# Tuning a minibinder against a YqcI/YcgG family protein

The target was a YqcI/YcgG family protein from Halobacteria.

Target sequence: MQRSESSELWTKAGLQDALARDELADWKATRYETFRETMTDENAPYPCYFAVEAEEQGLFRYTFPGAPEDPAARSRLVSALEAYLADYESIGDISSLVVLFEPPSGERRAGAGEDENESEDGQSAETYKRQFWDVLRYLGDHDPEPWPRTVPTDPNHPKWRYCFAGEPLFFVARAPFYEGRRSRHTPHGLEITIQPAGVFEGLSGMSEEGQYARSVIRDRLAEYDSVPSHPDSGDYSDPRRHEWKQYMLPETNAESVARCPLPERSRR

Starting minibinder sequence: SKEKRLEYRKQWLERMSDRLGELYEKFQRKAKKALESGSEKDVKKAKYQGEAVLVMLIFFLIKLKQTIREGQ

A model of the two together, with the target as the first chain:
């Protein structure tokens, strides 16, 4: 059974059916089609081939919560994430939840008393960064489970990982302000891919196969982006790197986020 | 149940590995054809595609081995 729009969690098949029947709001159709085009573009192959395969095989789940600053949209995201985490093991090892937020409206640009020559999307990199961390903060404030005992509570600890519903997670934020970091660019608004942690831990060991797999992805990324990898984009298995620095990368490699914006969590 | 989830995951990993093996052979055939036609661009493209498939096949085979051990 495919999940419907009313469940806040969509399959690829469900989205394609809704598109064929013209039942999907225009902004949702645009966000999904752009995401799919990025993952399937044979002329500019996306560097993470696991993501390409996940899209091909219908292993992603999608949610369209609304505007990232809207409390109702944030609440819908909490529900979608809970539903996804309850079921993701039955989908496949390379599944992720793709969160596609509503684009900034032209009404906000026009109605804010701004001159008519403002930027194309109307939102700065700073605004997108704030929205990303506010969403993660909101998710944490509404976490139905205590923080897991196996993960440090202090975000400054090198082994800290963001957790929700007892699950360690990894986040990848994409946004319109990225230019040189093409792999993080999307033209319409904030996008967050939420992935259960450990998907690639089998490849993170010292095995020759794991090292080869990581080098291939790194090389593809270097060809896809027009800037070198950010210093904070190291191997996530390196115990000296703070994984959360990779969630929302700065546009330039000269910038770095020194301190995690998130508060320490409680184990209750 | 844990046993049901492990069996489903094992079966899924086996199907993906089989699919990726077939896909790897497809791209090897494309590379051979491109070499015979003298198209350097098409050889590079087919090898690029095959490399990505090989990386994924390695990943899924490692995961399958781990899943089998977890079920013991």
């Amino acid at each position: 059974m495919q999940r419907s729009e009313s469940s806040e969690l969509w399959t690829k098949a469900g989205l394609q059916d809704a598109l064929a029947r013209d039942e999907l709001a225009d902004w949702k159709a645009t966000r999904y089609e752009t995401f799919r085009e990025t993952m399937t573009d044979e002329n500019a192959p996306y560097p993470c081939y696991f993501a390409v395969e996940a899209e091909e095989q219908g292993l992603f789940r999608y949610t369209f919560p609304g505007a990232p600053e809207d409390p109702a949209a944030r609440s819908r995201l909490v529900s979608a994430l809970e539903a996804y985490l309850a079921d993701y093991e039955s989908i496949g090892d390379i599944s992720s939840l793709v969160v596609l937020f509503e684009p900034p409206s032209g009404e906000r640009r026009a109605g804010a008393g701004e001159d008519e020559n403002e930027s194309e999307d109307g939102q700065s990199a700073e605004t997108y960064k704030r929205q990303f961390w506010d969403v993660l903060r909101y998710l944490g404030d509404h976490d139905p489970e205590p923080w897991p005992r196996t993960v440090p509570t202090d975000p400054n600890h090198p082994k800290w990982r963001y957790c929700f519903a007892g699950e360690p997670l990894f986040f990848v934020a994409r946004a319109p302000f990225y230019e040189g970091r093409r792999s993080r660019h999307t033209p319409h608004g904030l996008e967050i891919t939420i992935q259960p942690a450990g998907v690639f831990e089998g490849l993170s060991g010292m095995s020759e196969e794991g090292q080869y797999a990581r080098s291939v992805i790194r090389d593809r990324l270097a060809e896809y982006d027009s800037v070198p990898s950010h210093p904070d984009s190291g191997d996530y298995s390196d115990p000296r790197r703070h994984e959360w620095k990779q969630y929302m990368l700065p546009e330039t490699n000269a910038e770095s986020v020194a301190r995690c914006p998130l508060p320490e969590r409680s184990r209750r | 149940s844990k046993e049901k989830r492990l069996e489903y995951r094992k079966q899924w990993l086996e199907r993906m590995s089989d699919r990726l093996g077939e896909l790897y052979e497809k791209f090897q055939r494309k590379a051979k054809k491109a070499l015979e036609s003298g198209s350097e661009k098409d050889v590079k493209k087919a090898k690029y595609q095959g490399e990505a498939v090989l990386v994924m096949l390695i990943f899924f085979l490692i995961k399958l081995k781990q899943t089998i051990r977890e079920g013991q």

All the structures and binding effects described here were predicted by computer, and none was measured.

## The target's D93 loop and E53 helix

Trial 1 changed the binder from W to F at position 12, K to R at position 26 and Q to E at position 66, leaving its predicted hold on the target tighter. In the binder's first helix, F12 rested against target L59, G92 and D93, just as the larger tryptophan had. Positions 26 and 66 made no lasting contact before or after, while binder V55 newly reached target Y49. The smaller ring may have let the helices settle more closely, though it was not tested alone. All three substitutions were kept.

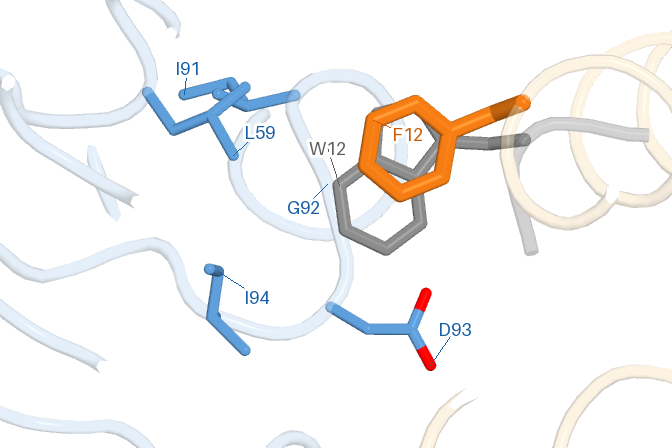
W to F at position 12, with the old side chain in gray, the new one in orange, and target L59, I91, G92, D93 and I94 in blue. Each close-up shows one of several predicted models, with close polar atoms joined by dashes; some don't hold up in repeat predictions, and the text doesn't count them.

Trial 2, with L to D at position 20 and M to E at position 56, was expected to bind far less tightly than the best design so far. Binder M56 had lain against target Y49, F50 and E53, and L20 had grazed E53. The variant could not be placed reliably on the target. Putting carboxylates beside aromatic rings and a glutamate plausibly traded hydrophobic packing for repulsion.

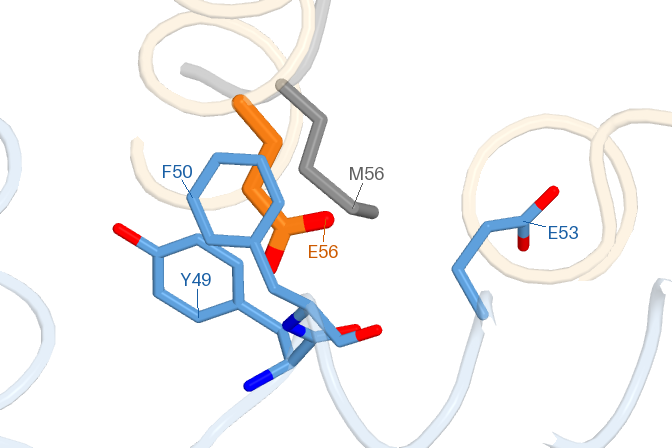
M to E at position 56, overlaid on the earlier design's pose beside target Y49, F50 and E53.

In trial 3, the binder with F to Y at position 12, R to I at position 19 and Y to K at position 48 was predicted to fall far short of the best design so far. No dependable pose emerged, so only the old contacts offered clues. Isoleucine could not keep the salt bridges from binder R19 to target E53 and E56. Lysine put a positive charge where binder Y48 had met target R220, and Y12 added a hydroxyl to a packed site. Any of these could have hurt.

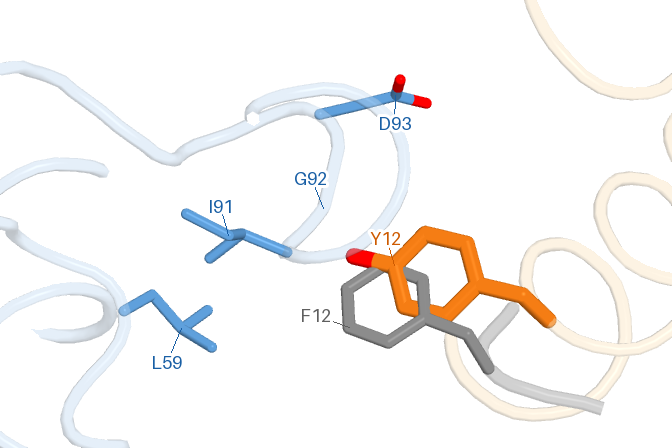
F to Y at position 12, near target L59, I91, G92 and D93.

## Target E89 and the patch around F50 and L203

Trial 4 combined R to E at position 5 with F to I at position 59, and its modelled binding was judged far worse than that of the best design so far. Binder F59, in the second helix, had nestled among target F50, I94, V199 and L203, while R5 had brushed target E89. The new pose was uncertain, but a shorter, branched isoleucine would probably cover that hydrophobic patch less fully, and E5 could repel E89.

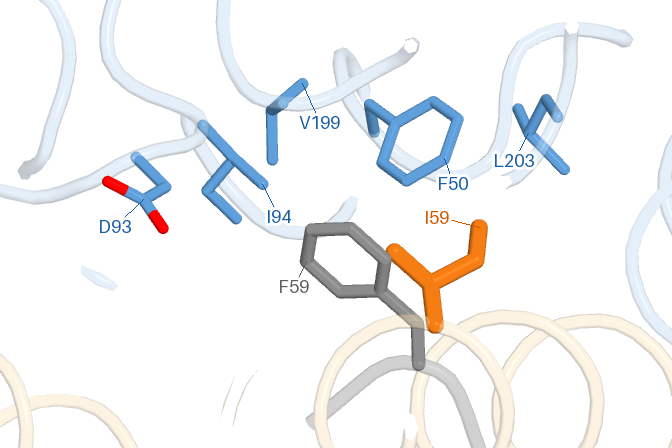
F to I at position 59, among target F50, D93, I94, V199 and L203.

For trial 5, R to E at position 5 with L to I at position 13, the computation gave much weaker binding. Binder E5 sat against the like-charged target E89, and position 13 lost its faint contact with target D93. The salt bridge from binder R9 to D93 also disappeared, although another formed between binder K44 and target E223. Repulsion at E89 was the simplest explanation, but I13 may have contributed.

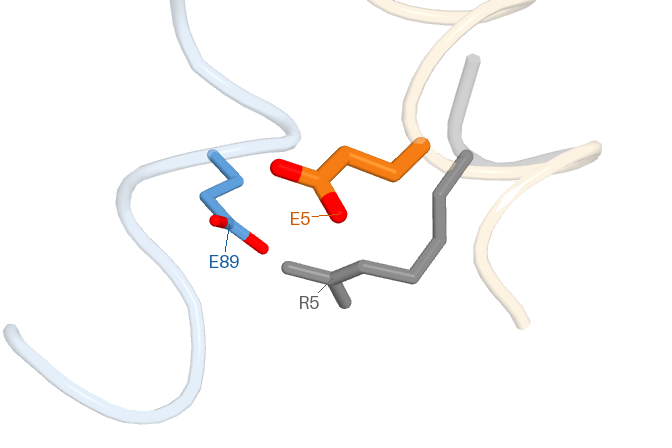
R to E at position 5 beside target E89, with the old binder overlaid on the new pose.

Trial 6, F to Y at position 12 and F to N at position 59, left the predicted hold far looser than in the best design so far. The model found no trustworthy arrangement for the complex. Both substitutions added polarity where plain rings had packed, binder F12 by the target's D93 loop and F59 on the hydrophobic patch. Burying polar groups without hydrogen-bond partners is costly, which might explain the result.

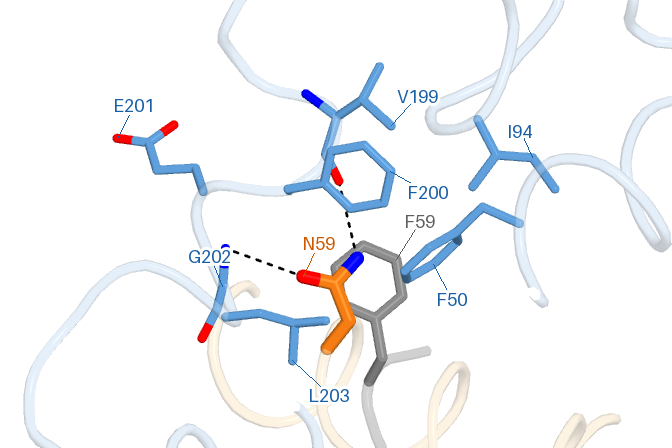
F to N at position 59, with target residues including F50, I94, V199, F200 and L203.

Trial 7, carrying L to I at position 54 and I to M at position 62, was expected to bind more tightly than the best design so far. Binder I54 reached target Y212, where leucine had made no steady contact. At position 62, the longer, flexible methionine lay against target G202 and L203 instead of E209. Contacts shifted elsewhere too, with binder Y8 gaining target E89 and F12 leaving target L59. Broader hydrophobic coverage by the second helix may have helped, and both substitutions were carried forward.

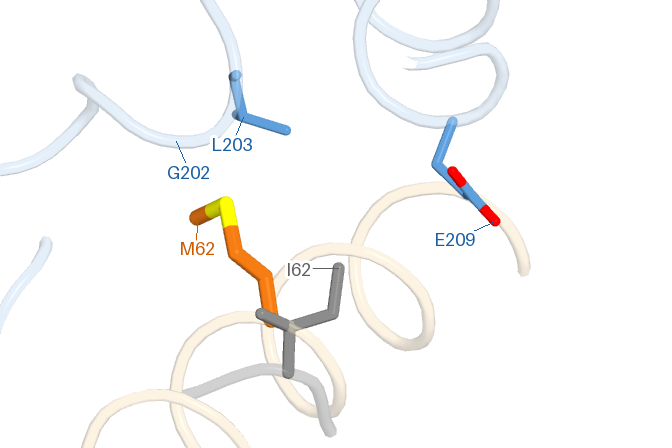
I to M at position 62, near target G202, L203 and E209.

In trial 8, the binder with R to S at position 19 and F to I at position 59 was predicted to underperform the best design so far by a wide margin. Binder S19 only skimmed target E53 and Q57, without arginine's salt bridges to E53 and E56. Binder I59 still met target F50 and L203 but no longer reached D93, I94 or F200. Both replacements appeared too short for their sites, and their costs could not be separated.

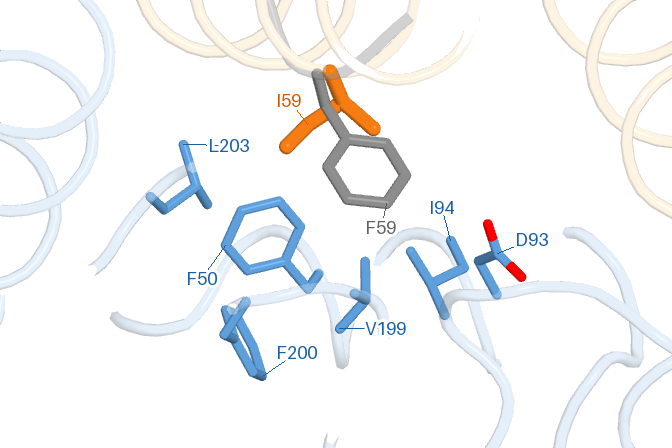
F to I at position 59, with target F50, D93, I94, V199, F200 and L203.

## The target face around Y49 and E53

Trial 9 introduced R to Q at position 26 and A to F at position 52, and its computed binding was judged better than that of the best design so far. Binder A52 had hardly touched target R220, whereas F52 spread across target Y49, V52 and E53. Binder E51 also gained a hydrogen bond to Y49. Position 26 gave up a salt bridge it had by then formed with target E56, and binder K30 lost its bridge to target E42. Filling the space beside Y49 plausibly outweighed those losses. Both substitutions were kept.

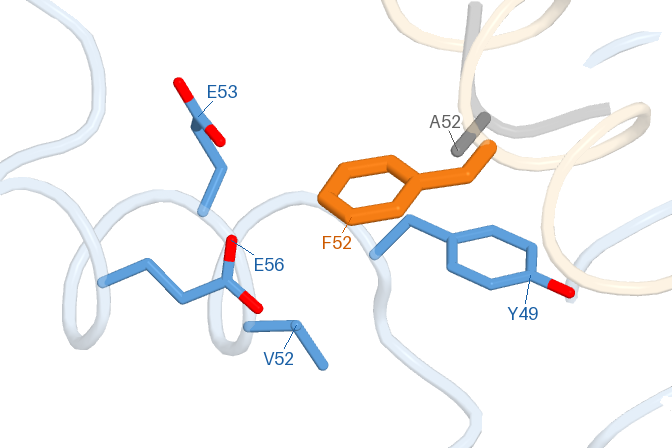
A to F at position 52, beside target Y49, V52, E53 and E56.

In trial 10, Y to F at position 8, Y to F at position 48 and I to F at position 54 left the predicted hold much looser. The variant had no convincing pose. Previously, binder Y8 had rested on target E89 and S90, Y48 had hydrogen-bonded to target E223, and I54 had met target Y212. Removing the tyrosine hydroxyls could have cost polar interactions, or the larger F54 could have crowded Y212.

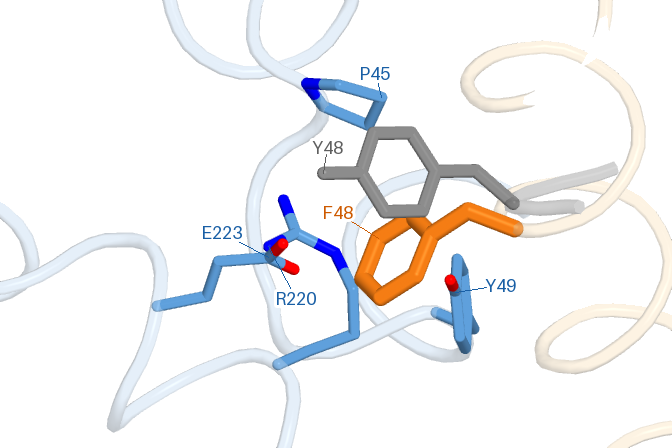
Y to F at position 48, overlaid on the earlier design's pose with target P45, Y49, R220 and E223.

Trial 11, with L to D at position 23 and F to N at position 59, was expected to bind far less tightly than the best design so far. Binder L23 had lightly touched target E53, and D23 now placed a negative charge close to both E53 and E56. Of the ring's former partners, binder N59 kept only target F50. Repulsion and an uncovered hydrophobic patch were both likely penalties.

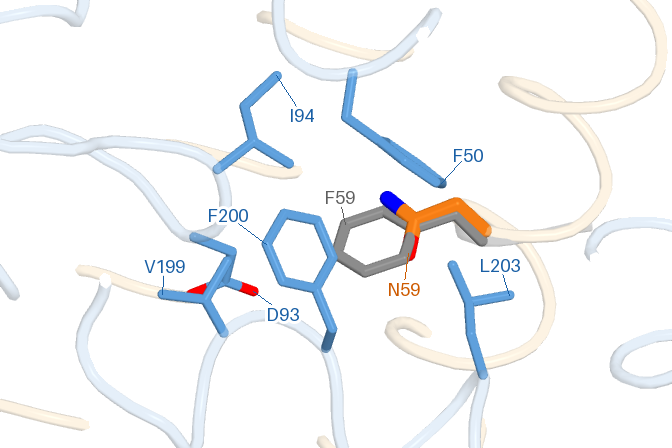
F to N at position 59, among target F50, D93, I94, V199, F200 and L203.

## The periphery and the E53 helix

In trial 12, the binder with D to E at position 18, S to T at position 37 and R to E at position 69 roughly matched the best design so far in predicted binding. None of these positions had a stable target contact before or after, which probably explained why even a charge reversal was tolerated. The salt bridge between binder R9 and target D93 dropped out with no evident penalty.

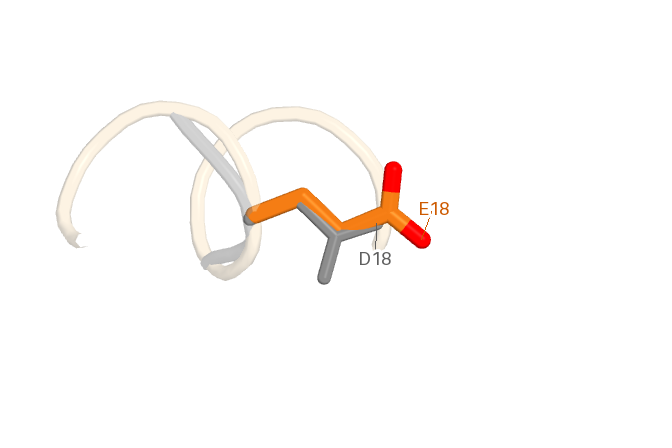
D to E at position 18, with no target residue close enough to draw.

Trial 13 paired K to Y at position 44 with F to Y at position 52, and its modelled binding was judged about equivalent. Unlike the lysine, binder Y44 engaged the target, resting on P45 and hydrogen-bonding to R220 and E223. Binder Y52 kept the ring's packing and added a hydrogen bond to target E53. These gains may have been offset elsewhere: binder K47 approached the like-charged target R220, Y48 lost its bond to target E223, and R19 lost its bridge to target E56. The substitutions were not kept.

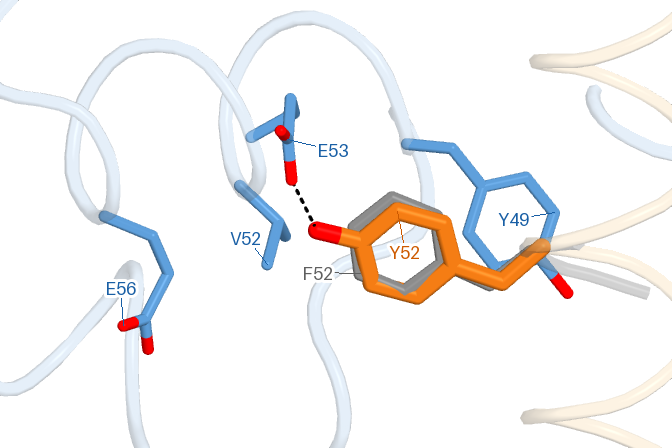
F to Y at position 52, beside target Y49, V52, E53 and E56.

## From the E53 helix back to the D93 loop

For trial 14, R to K at position 9, F to M at position 52 and M to I at position 62, computed binding was essentially unaltered. Binder K9 did not retain the salt bridge to target D93, but M52 covered the same target residues as phenylalanine. Binder I62 now reached target G202 and L203 as methionine had, suggesting that either hydrophobic residue could serve there. The best design so far stayed in place.

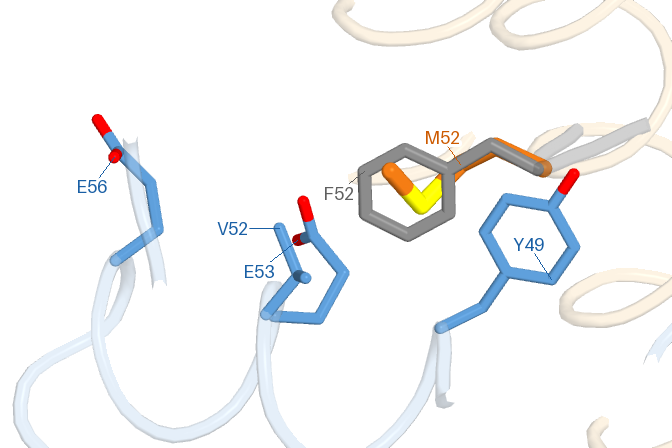
F to M at position 52, beside target Y49, V52, E53 and E56.

Trial 15, F to Q at position 12 and M to F at position 56, left the predicted hold looser than in the best design so far. Binder Q12 still touched target G92 and hydrogen-bonded to the D93 backbone, but lost the ring's packing against D93 and I94. The bridge from binder R9 to D93 vanished again, while F56 kept methionine's contacts with target F50 and E53. The hydrogen bond may have been a poor exchange for the ring, although a stiffer F56 could also have mattered.

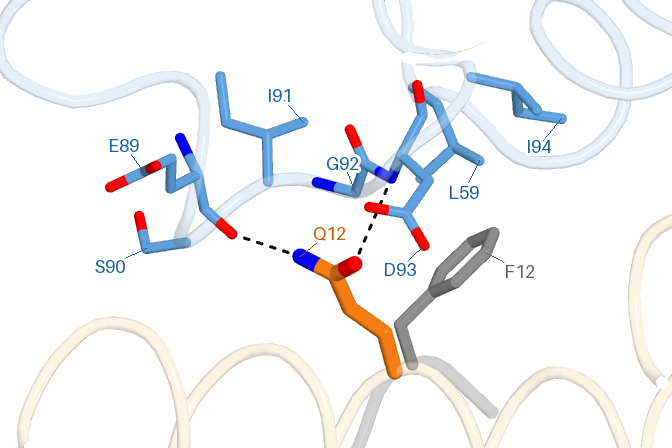
F to Q at position 12, with target L59 and the stretch from E89 to I94.

## The whole interface

The best design overall came from trial 9 and was predicted to bind far better than the starting binder. It differed from the start by carrying F12, Q26, F52, I54, M62 and E66.

Final sequence: SKEKRLEYRKQFLERMSDRLGELYEQFQRKAKKALESGSEKDVKKAKYQGEFVIVMLIFFLMKLKETIREGQ

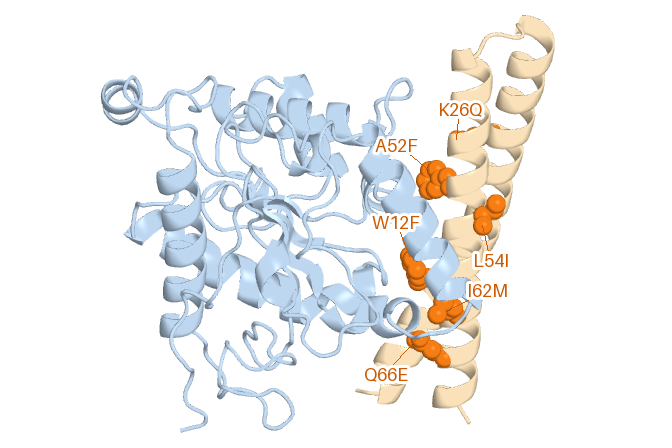
The final complex, with the target in pale blue, the binder in pale orange and the side chains that differ from the start as orange spheres.

Because substitutions always came in groups, lessons about single positions remained inferences. The predictions favored a hydrophobic face on the binder's second helix, with F59 covering target F50, I94, F200 and L203. Every variant with isoleucine or asparagine there fared far worse. Around it, they favored a sizeable side chain at position 52 (F, Y or M) against target Y49, isoleucine at 54 against target Y212, methionine at 56 against target F50, and M or I at 62. Binder Y48, E51, V55, I58 and K63 filled out that face.

On the binder's first helix, the predictions favored phenylalanine at position 12 against the target's D93 loop, with arginines at 5 and 19 facing target E89 and the E53 and E56 pair, respectively. The salt bridge from binder R9 seemed dispensable. Above all, they favored keeping acidic residues out of binder positions 5, 20, 23 and 56, next to target glutamates, and avoiding more polar replacements for the rings at 12 and 59.